The target is invasion protein IagB from Burkholderiales.

Target sequence: MKKLLAFVILASVSLQSWGYCFKEAAKRYSVDESLLRAIAKTENASFDPNLVRTSKEGWEFMGLMMVSSIWLPELKKFGIDRERLLEPCVNVNVGAWVLADGMHKYGRTWKAVGAYNTGKYSKDDDAQMRYINKVWKNLHGVNR

Starting minibinder sequence: MSRLARILSIVVDYARESDDPKDEALKDMATNIAASDYSDEEKIARIKRLLRRHGPEELAEEVERR

The two are predicted to dock like this:
């Protein structure tokens, strides 16, 4: 009974933990939860919290929201190092914070969504538009 | 009205009458280009390129005529 109860609780917590993180992060940073989930799906379709990719320039993109290592110096102020950034809920909160930073610059517009992928100072309109199309499709459930 | 303003109004009007959420994204991108520090000539070129690559053919053709 104890082992069966622990298994059920552990499985339930895992599923709800990721769902809860998106809801709470969206609320905390005043971004749309469905949009935040669509960005996560676009960045990390398998929802692998340990996903890490490295650019030719040596920048890492990490976790559920594929947060860039360029943010690590800023995140240090909040006690978030590289290891903590890979924690699922920490990653989702940081992703929401990055999206909100872009929205501060561009308003609550699709430009801000494009900037999540490219960085907010990018001049690459095509990359931003391609990313926006992927996020839009995931937001409306056209391509699960 | 400047050439840039006419082009932007075409994009905005098209998006207002459209059922396609992608046209709202195109309007947001064009509006941001228009608000940038680029010259008007560069703004127009970027908006035209955006629409050639991503816009509905009808909208892209209308803007190209300007």
């Amino acid at each position: 009974m104890k082992k069966l109860l622990a298994f059920v609780i552990l499985a339930s917590v895992s599923l709800q933990s990721w769902g809860y993180c998106f809801k709470e992060a969206a609320k905390r940073y005043s971004v749309d939860e469905s949009l935040l989930r669509a960005i996560a799906k676009t960045e990390n379709a398998s929802f692998d919290p340990n996903l890490v990719r490295t650019s030719k320039e040596g920048w890492e993109f990490m976790g559920l929201m594929m947060v860039s290592s360029i943010w690590l110096p800023e995140l240090k102020k909040f006690g978030i190092d590289r290891e903590r950034l890979l924690e699922p809920c920490v990653n989702v909160n940081v992703g929401a914070w990055v999206l909100a930073d872009g929205m501060h610059k561009y308003g609550r517009t699709w430009k801000a969504v494009g900037a999540y992928n490219t960085g907010k100072y990018s001049k690459d309109d095509d990359a931003q538009m391609r990313y926006i199309n992927k996020v839009w499709k995931n937001l409306h459930g056209v391509n699960r | 009205m400047s050439r840039l303003a006419r082009i932007l109004s075409i994009v905005v009007d098209y998006a207002r009458e459209s059922d396609d959420p992608k046209d709202e994204a195109l309007k947001d991108m064009a509006t941001n280009i228009a608000a940038s520090d680029y010259s008007d000539e560069e703004k127009i070129a970027r908006i035209k390129r955006l629409l050639r690559r991503h816009g509905p053919e009808e909208l892209a053709e209308e803007v190209e005529r300007r």

All structures and binding effects described here are computed predictions, which only experiments could confirm.

The first round applies Arg46Tyr to the starting binder, which serves as the reference until a variant surpasses it, and the modelled interface deteriorates. From helix 3, Arg46 forms a salt bridge with the target's Asp125 and a hydrogen bond to the backbone of its Lys123. Tyrosine keeps no lasting contact, probably because it lacks arginine's charge and flexible reach.

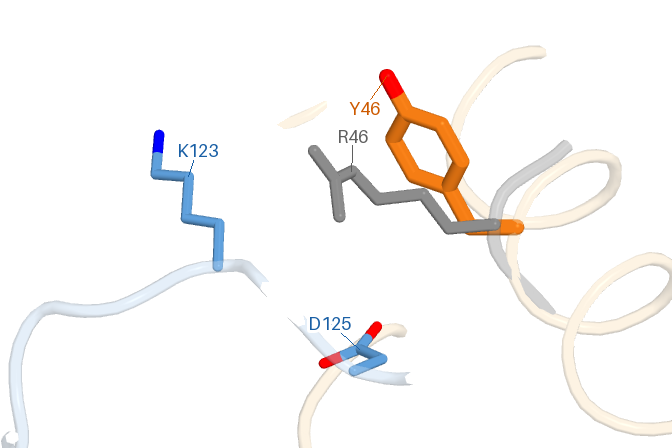
Arg46Tyr near target Lys123 and Asp125, with the old side chain in gray, the new one in orange and target residues in blue. The close-ups each come from a single predicted structure, whose polar contacts are dashed; the text goes by what most predictions agree on, which may be fewer bonds.

With Asp28Glu, in the binder's helix 2, the modelled interface also deteriorates. Aspartate rests against the target's Thr109 and Trp110 and hydrogen-bonds to the Trp110 backbone. Glutamate keeps that bond and the Thr109 contact but loses the packing against Trp110, suggesting that one extra methylene spoils a close fit.

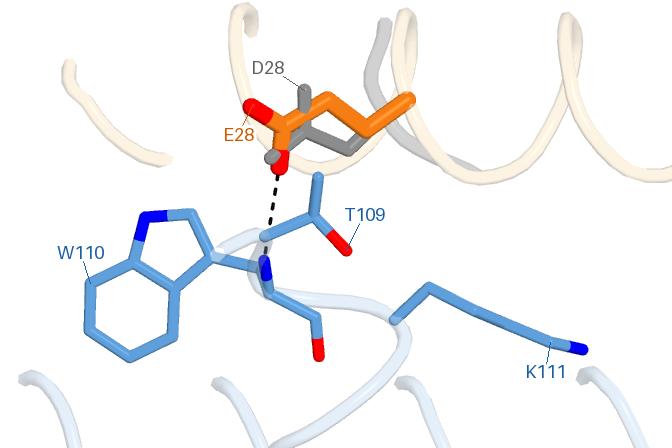
Asp28Glu beside target Thr109, Trp110 and Lys111.

Round three tries Asn32Asp, and the modelled interface deteriorates sharply. The binder's Asn32, further along helix 2, lies against target Tyr106 and Lys111 and hydrogen-bonds to the lysine. With aspartate, no reliable binding arrangement emerges. An acid might seem a natural partner for lysine, but this spot may tolerate a partly buried charge poorly.

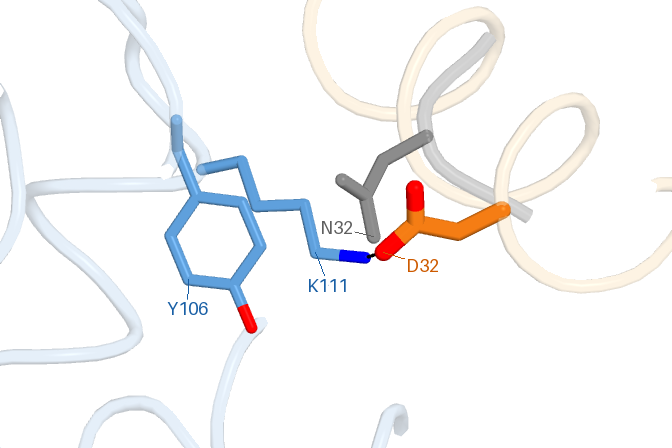
Asn32Asp with target Tyr106 and Lys111.

Asp28Gln brings a large deterioration in the modelled interface. Glutamine hydrogen-bonds to the target's Thr109 and the backbone of its Tyr106, but gives up both interactions with Trp110. Contacts shift elsewhere too: binder Lys22 and Ala25 leave target Met129, and binder Met29 leaves Ile132. The new bonds apparently cannot make up for this rearrangement.

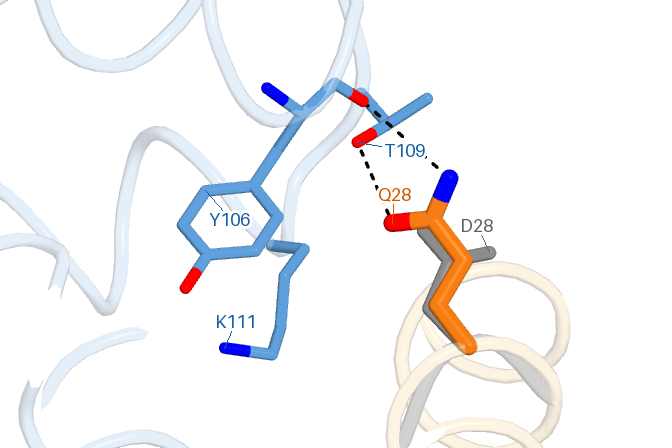
Asp28Gln near target Tyr106, Thr109 and Lys111, with the old binder laid onto the new pose.

Next comes Glu24Trp, under which the modelled interface deteriorates. Glu24, on the binder's helix 2, only grazes target Trp110, and tryptophan merely brushes Trp110 and Trp136. The large ring finds no substantial packing, though the contacts do not explain why it does harm.

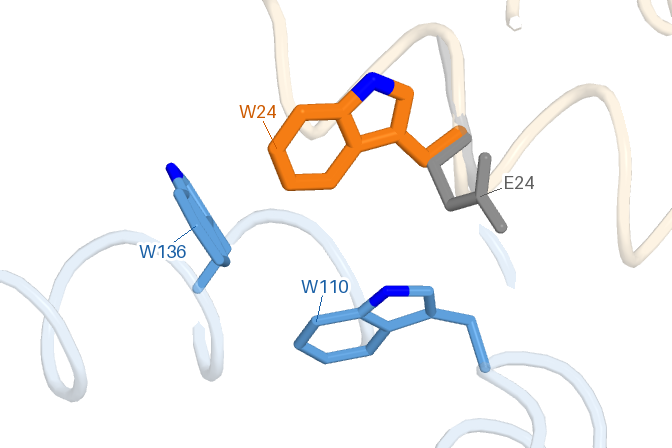
Glu24Trp near target Trp110 and Trp136.

In round six, Asp28Phe makes the modelled interface deteriorate severely, leaving the binder without a dependable placement. A phenyl side chain cannot reproduce aspartate's hydrogen bond to the target's Trp110 backbone, and its bulk may be an added obstacle.

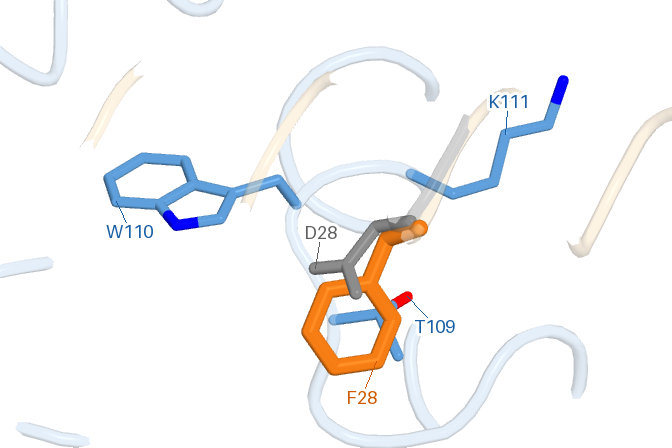
Asp28Phe, laid onto the earlier design's pose, with target Thr109, Trp110 and Lys111.

Lys22Leu leaves the modelled interface essentially level with the reference. Near the start of the binder's helix 2, leucine keeps lysine's contact with target Met129 and adds Asn133, while binder Ile33 picks up Asp125. Extra contacts do not automatically bring an advantage, and the substitution is not kept.

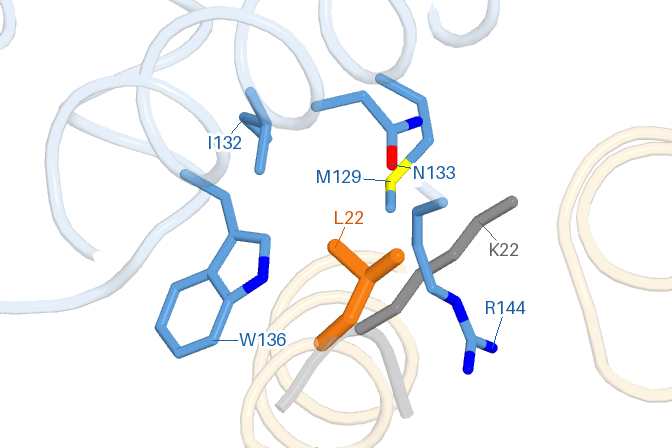
Lys22Leu among target Met129, Ile132, Asn133, Trp136 and Arg144.

When round eight introduces Asp28Asn, the modelled interface deteriorates steeply, and no convincing complex is predicted. This is an informative comparison, because asparagine nearly matches aspartate in shape but is neutral. The negative charge therefore seems important, perhaps strengthening the hydrogen bond to the target's Trp110 backbone or complementing its nearby Lys111.

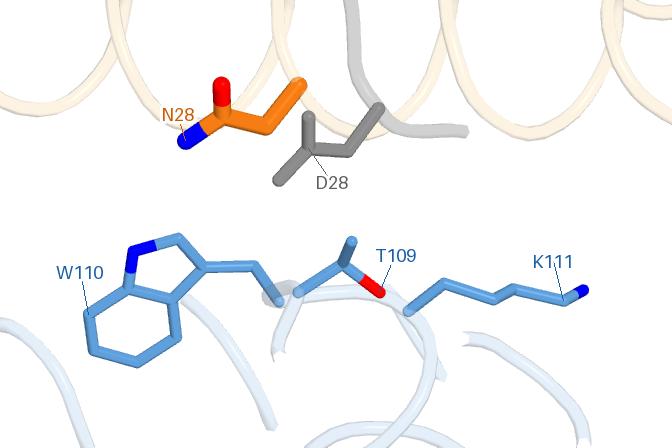
Asp28Asn next to target Thr109, Trp110 and Lys111.

Arg46Asp follows, and the modelled interface deteriorates. The links to target Lys123 and Asp125 vanish, as they do with tyrosine, and a new hydrogen bond from binder Tyr38 to Lys123 does not compensate. Both results suggest that this position needs a long, positive side chain to engage Asp125.

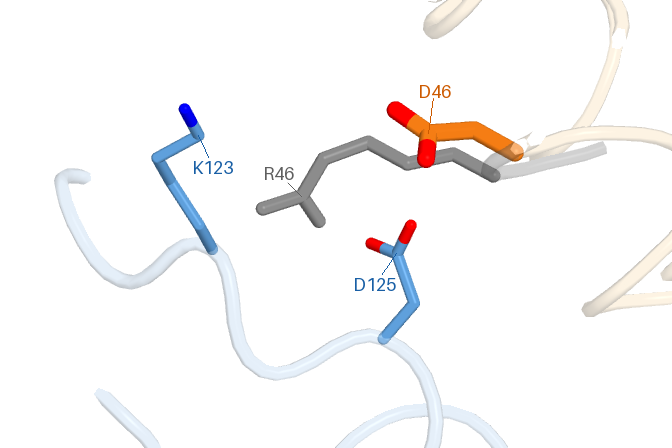
Arg46Asp with target Lys123 and Asp125.

Round ten tests Asp28Leu, and the deterioration of the modelled interface is large, with no trustworthy bound position. Leucine branches like aspartate but offers neither charge nor a side-chain hydrogen bond to the target's Trp110 backbone. Of the replacements tried here, the acidic glutamate costs least, which supports a preference for a carboxylate, ideally a short one.

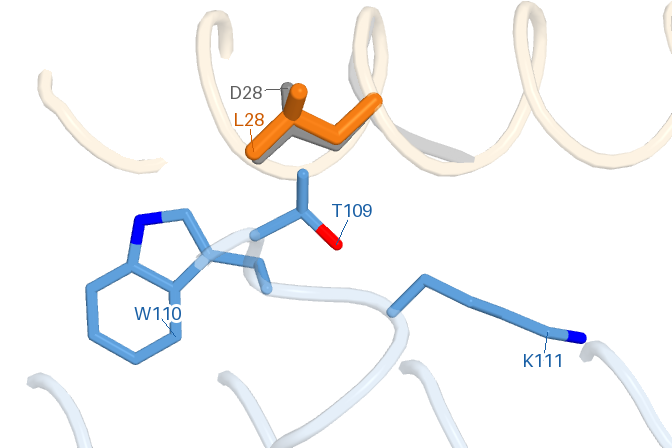
Asp28Leu, laid onto the earlier design's pose, near target Thr109, Trp110 and Lys111.

With Asn32Met the modelled interface deteriorates, though less than with aspartate. Methionine preserves the packing against target Tyr106 and Lys111 but drops the hydrogen bond to Lys111. Together, the two variants suggest that the site prefers a neutral side chain, and a compact polar one above all.

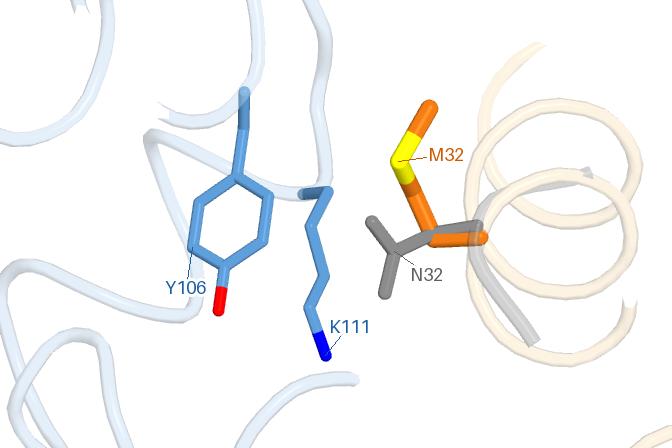
Asn32Met beside target Tyr106 and Lys111.

Round twelve makes Ala25Pro, and the modelled interface improves greatly. Alanine touches the target's Trp110 and Met129, while proline holds both and also reaches Ile132. Binder Lys22 meanwhile switches from Met129 to Trp136. The compact nonpolar ring plausibly fills this hydrophobic patch more completely. Proline often disrupts helices, but its position early in helix 2 may make it easier to accommodate. This variant becomes the reference.

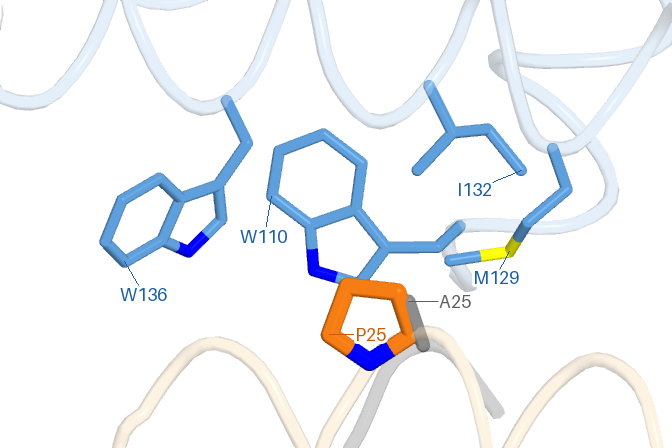
Ala25Pro among target Trp110, Met129, Ile132 and Trp136.

Adding Leu26Tyr to the new reference improves the modelled interface further. Leucine sits against target Met129, yet tyrosine makes only glancing contact with it, so the benefit is probably indirect. Binder Met29 gains packing on Gln128 and Met129, and the backbone of binder Pro21 gains a hydrogen bond to Trp136, as though helix 2 settles differently. Binder Asn32 loses its hydrogen bond to Lys111, so that bond is evidently dispensable in this setting. The reference now carries Ala25Pro/Leu26Tyr.

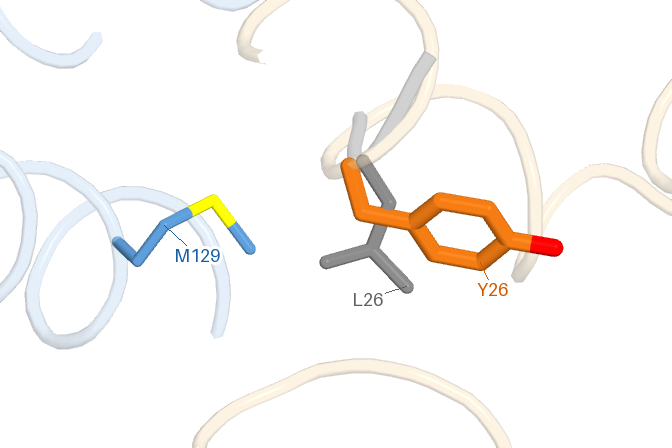
Leu26Tyr with target Met129.

Under Met29Arg, the modelled interface deteriorates drastically and the binder's placement becomes uncertain. Met29 lies at the heart of the interface, touching the target's Lys111, Asp125, Gln128, Met129 and Ile132. Although acidic residues are close by, arginine probably forces a bulky charged group into space better filled by a flexible nonpolar chain.

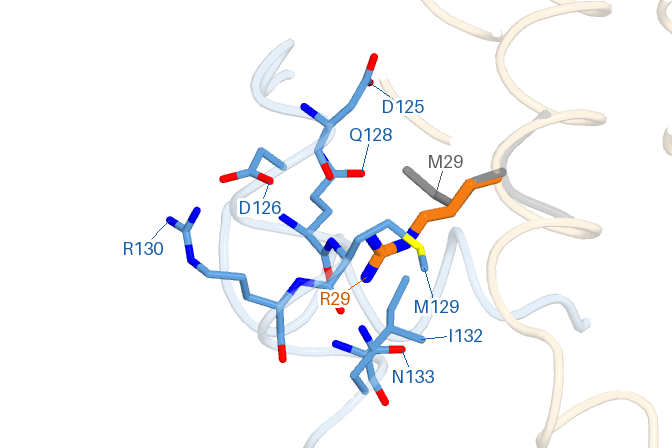
Met29Arg, laid onto the earlier design's pose, with target Asp125, Asp126, Gln128, Met129, Arg130, Ile132 and Asn133.

Round fifteen introduces Arg53Pro, and the modelled interface deteriorates markedly. Arginine forms a salt bridge from the binder's helix 3 to target Asp126, whereas proline holds no stable contact. Proline also lacks the backbone hydrogen that a helix normally uses for bonding, so local distortion may compound the loss of charge.

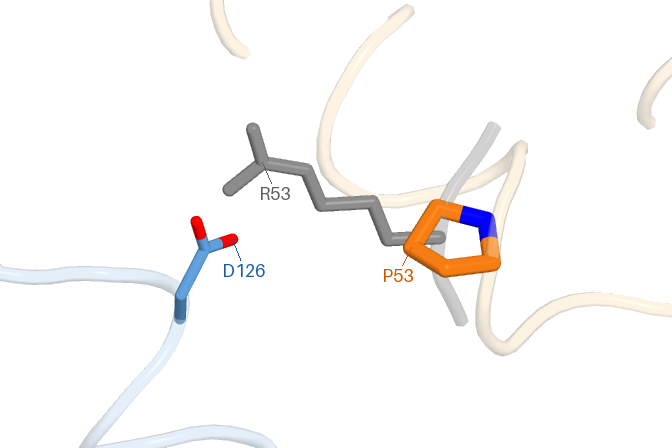
Arg53Pro near target Asp126.

For Pro21Tyr, the result is a deterioration of the modelled interface. The backbone hydrogen bond from binder Pro21 to target Trp136 disappears, and tyrosine finds no consistent partner. The backbone of binder Asp23 bonds to Trp136 instead, but binder Lys22 loses its packing on that ring and binder Asn32 leaves Tyr106. Proline's rigidity may help position the beginning of helix 2.

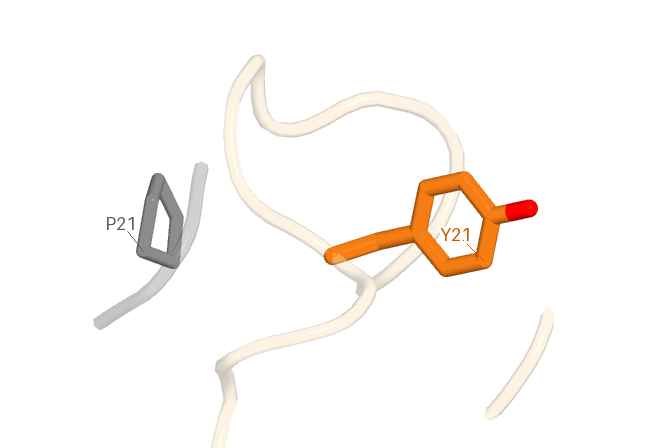
Pro21Tyr, with the old binder laid onto the new pose and no target residue close enough to be drawn.

Pro25Asp causes the modelled interface to deteriorate heavily, with no credible docked arrangement. In the reference, Pro25 nestles among the target's Trp110, Met129, Ile132 and Trp136. Burying a carboxylate there would strip away its water without supplying a countercharge, which fits the better predictions for both alanine and proline.

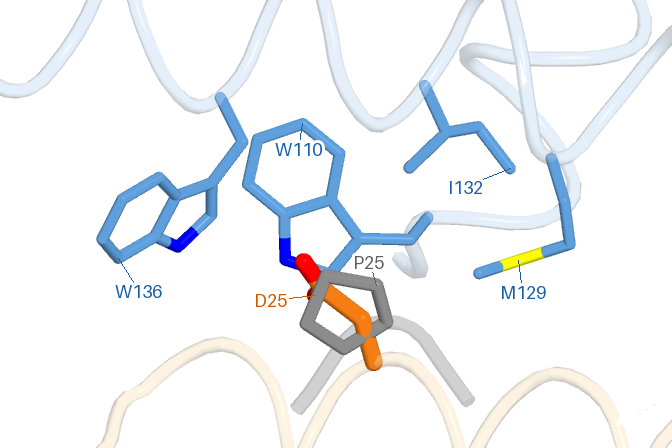
Pro25Asp, laid onto the earlier design's pose, among target Trp110, Met129, Ile132 and Trp136.

The best design overall is Ala25Pro/Leu26Tyr, whose interface is confidently modelled and greatly improved over the start.

Final minibinder sequence: MSRLARILSIVVDYARESDDPKDEPYKDMATNIAASDYSDEEKIARIKRLLRRHGPEELAEEVERR

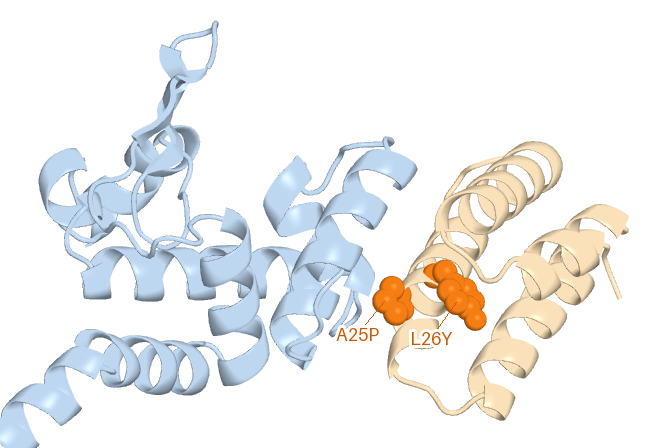
The final complex, with the target in pale blue, the binder in pale orange and the side chains that differ from the start as orange spheres.

For this target, the predictions favor a nonpolar core supported by well-placed charges. On the binder's helix 2, position 25 wants a compact nonpolar residue, with proline the best tried, against target Trp110, Met129, Ile132 and Trp136. Beside it, methionine suits position 29, and tyrosine at 26 seems to help by adjusting its neighbors. Proline is preferred to tyrosine at 21, while 22 accepts lysine or leucine.

Among the binder's polar positions, the predictions favor aspartate at 28 to meet the target's Trp110 backbone, and neutral asparagine at 32 against Tyr106 and Lys111. On helix 3, arginines at 46 and 53 pair with target Asp125 and Asp126, while binder Leu50 and His54, both untested, cover Met129. The changes predicted to be worth avoiding are an acid at 25 or 32, arginine at 29, tryptophan at 24, lengthening or neutralizing Asp28, and giving up either of those arginine salt bridges.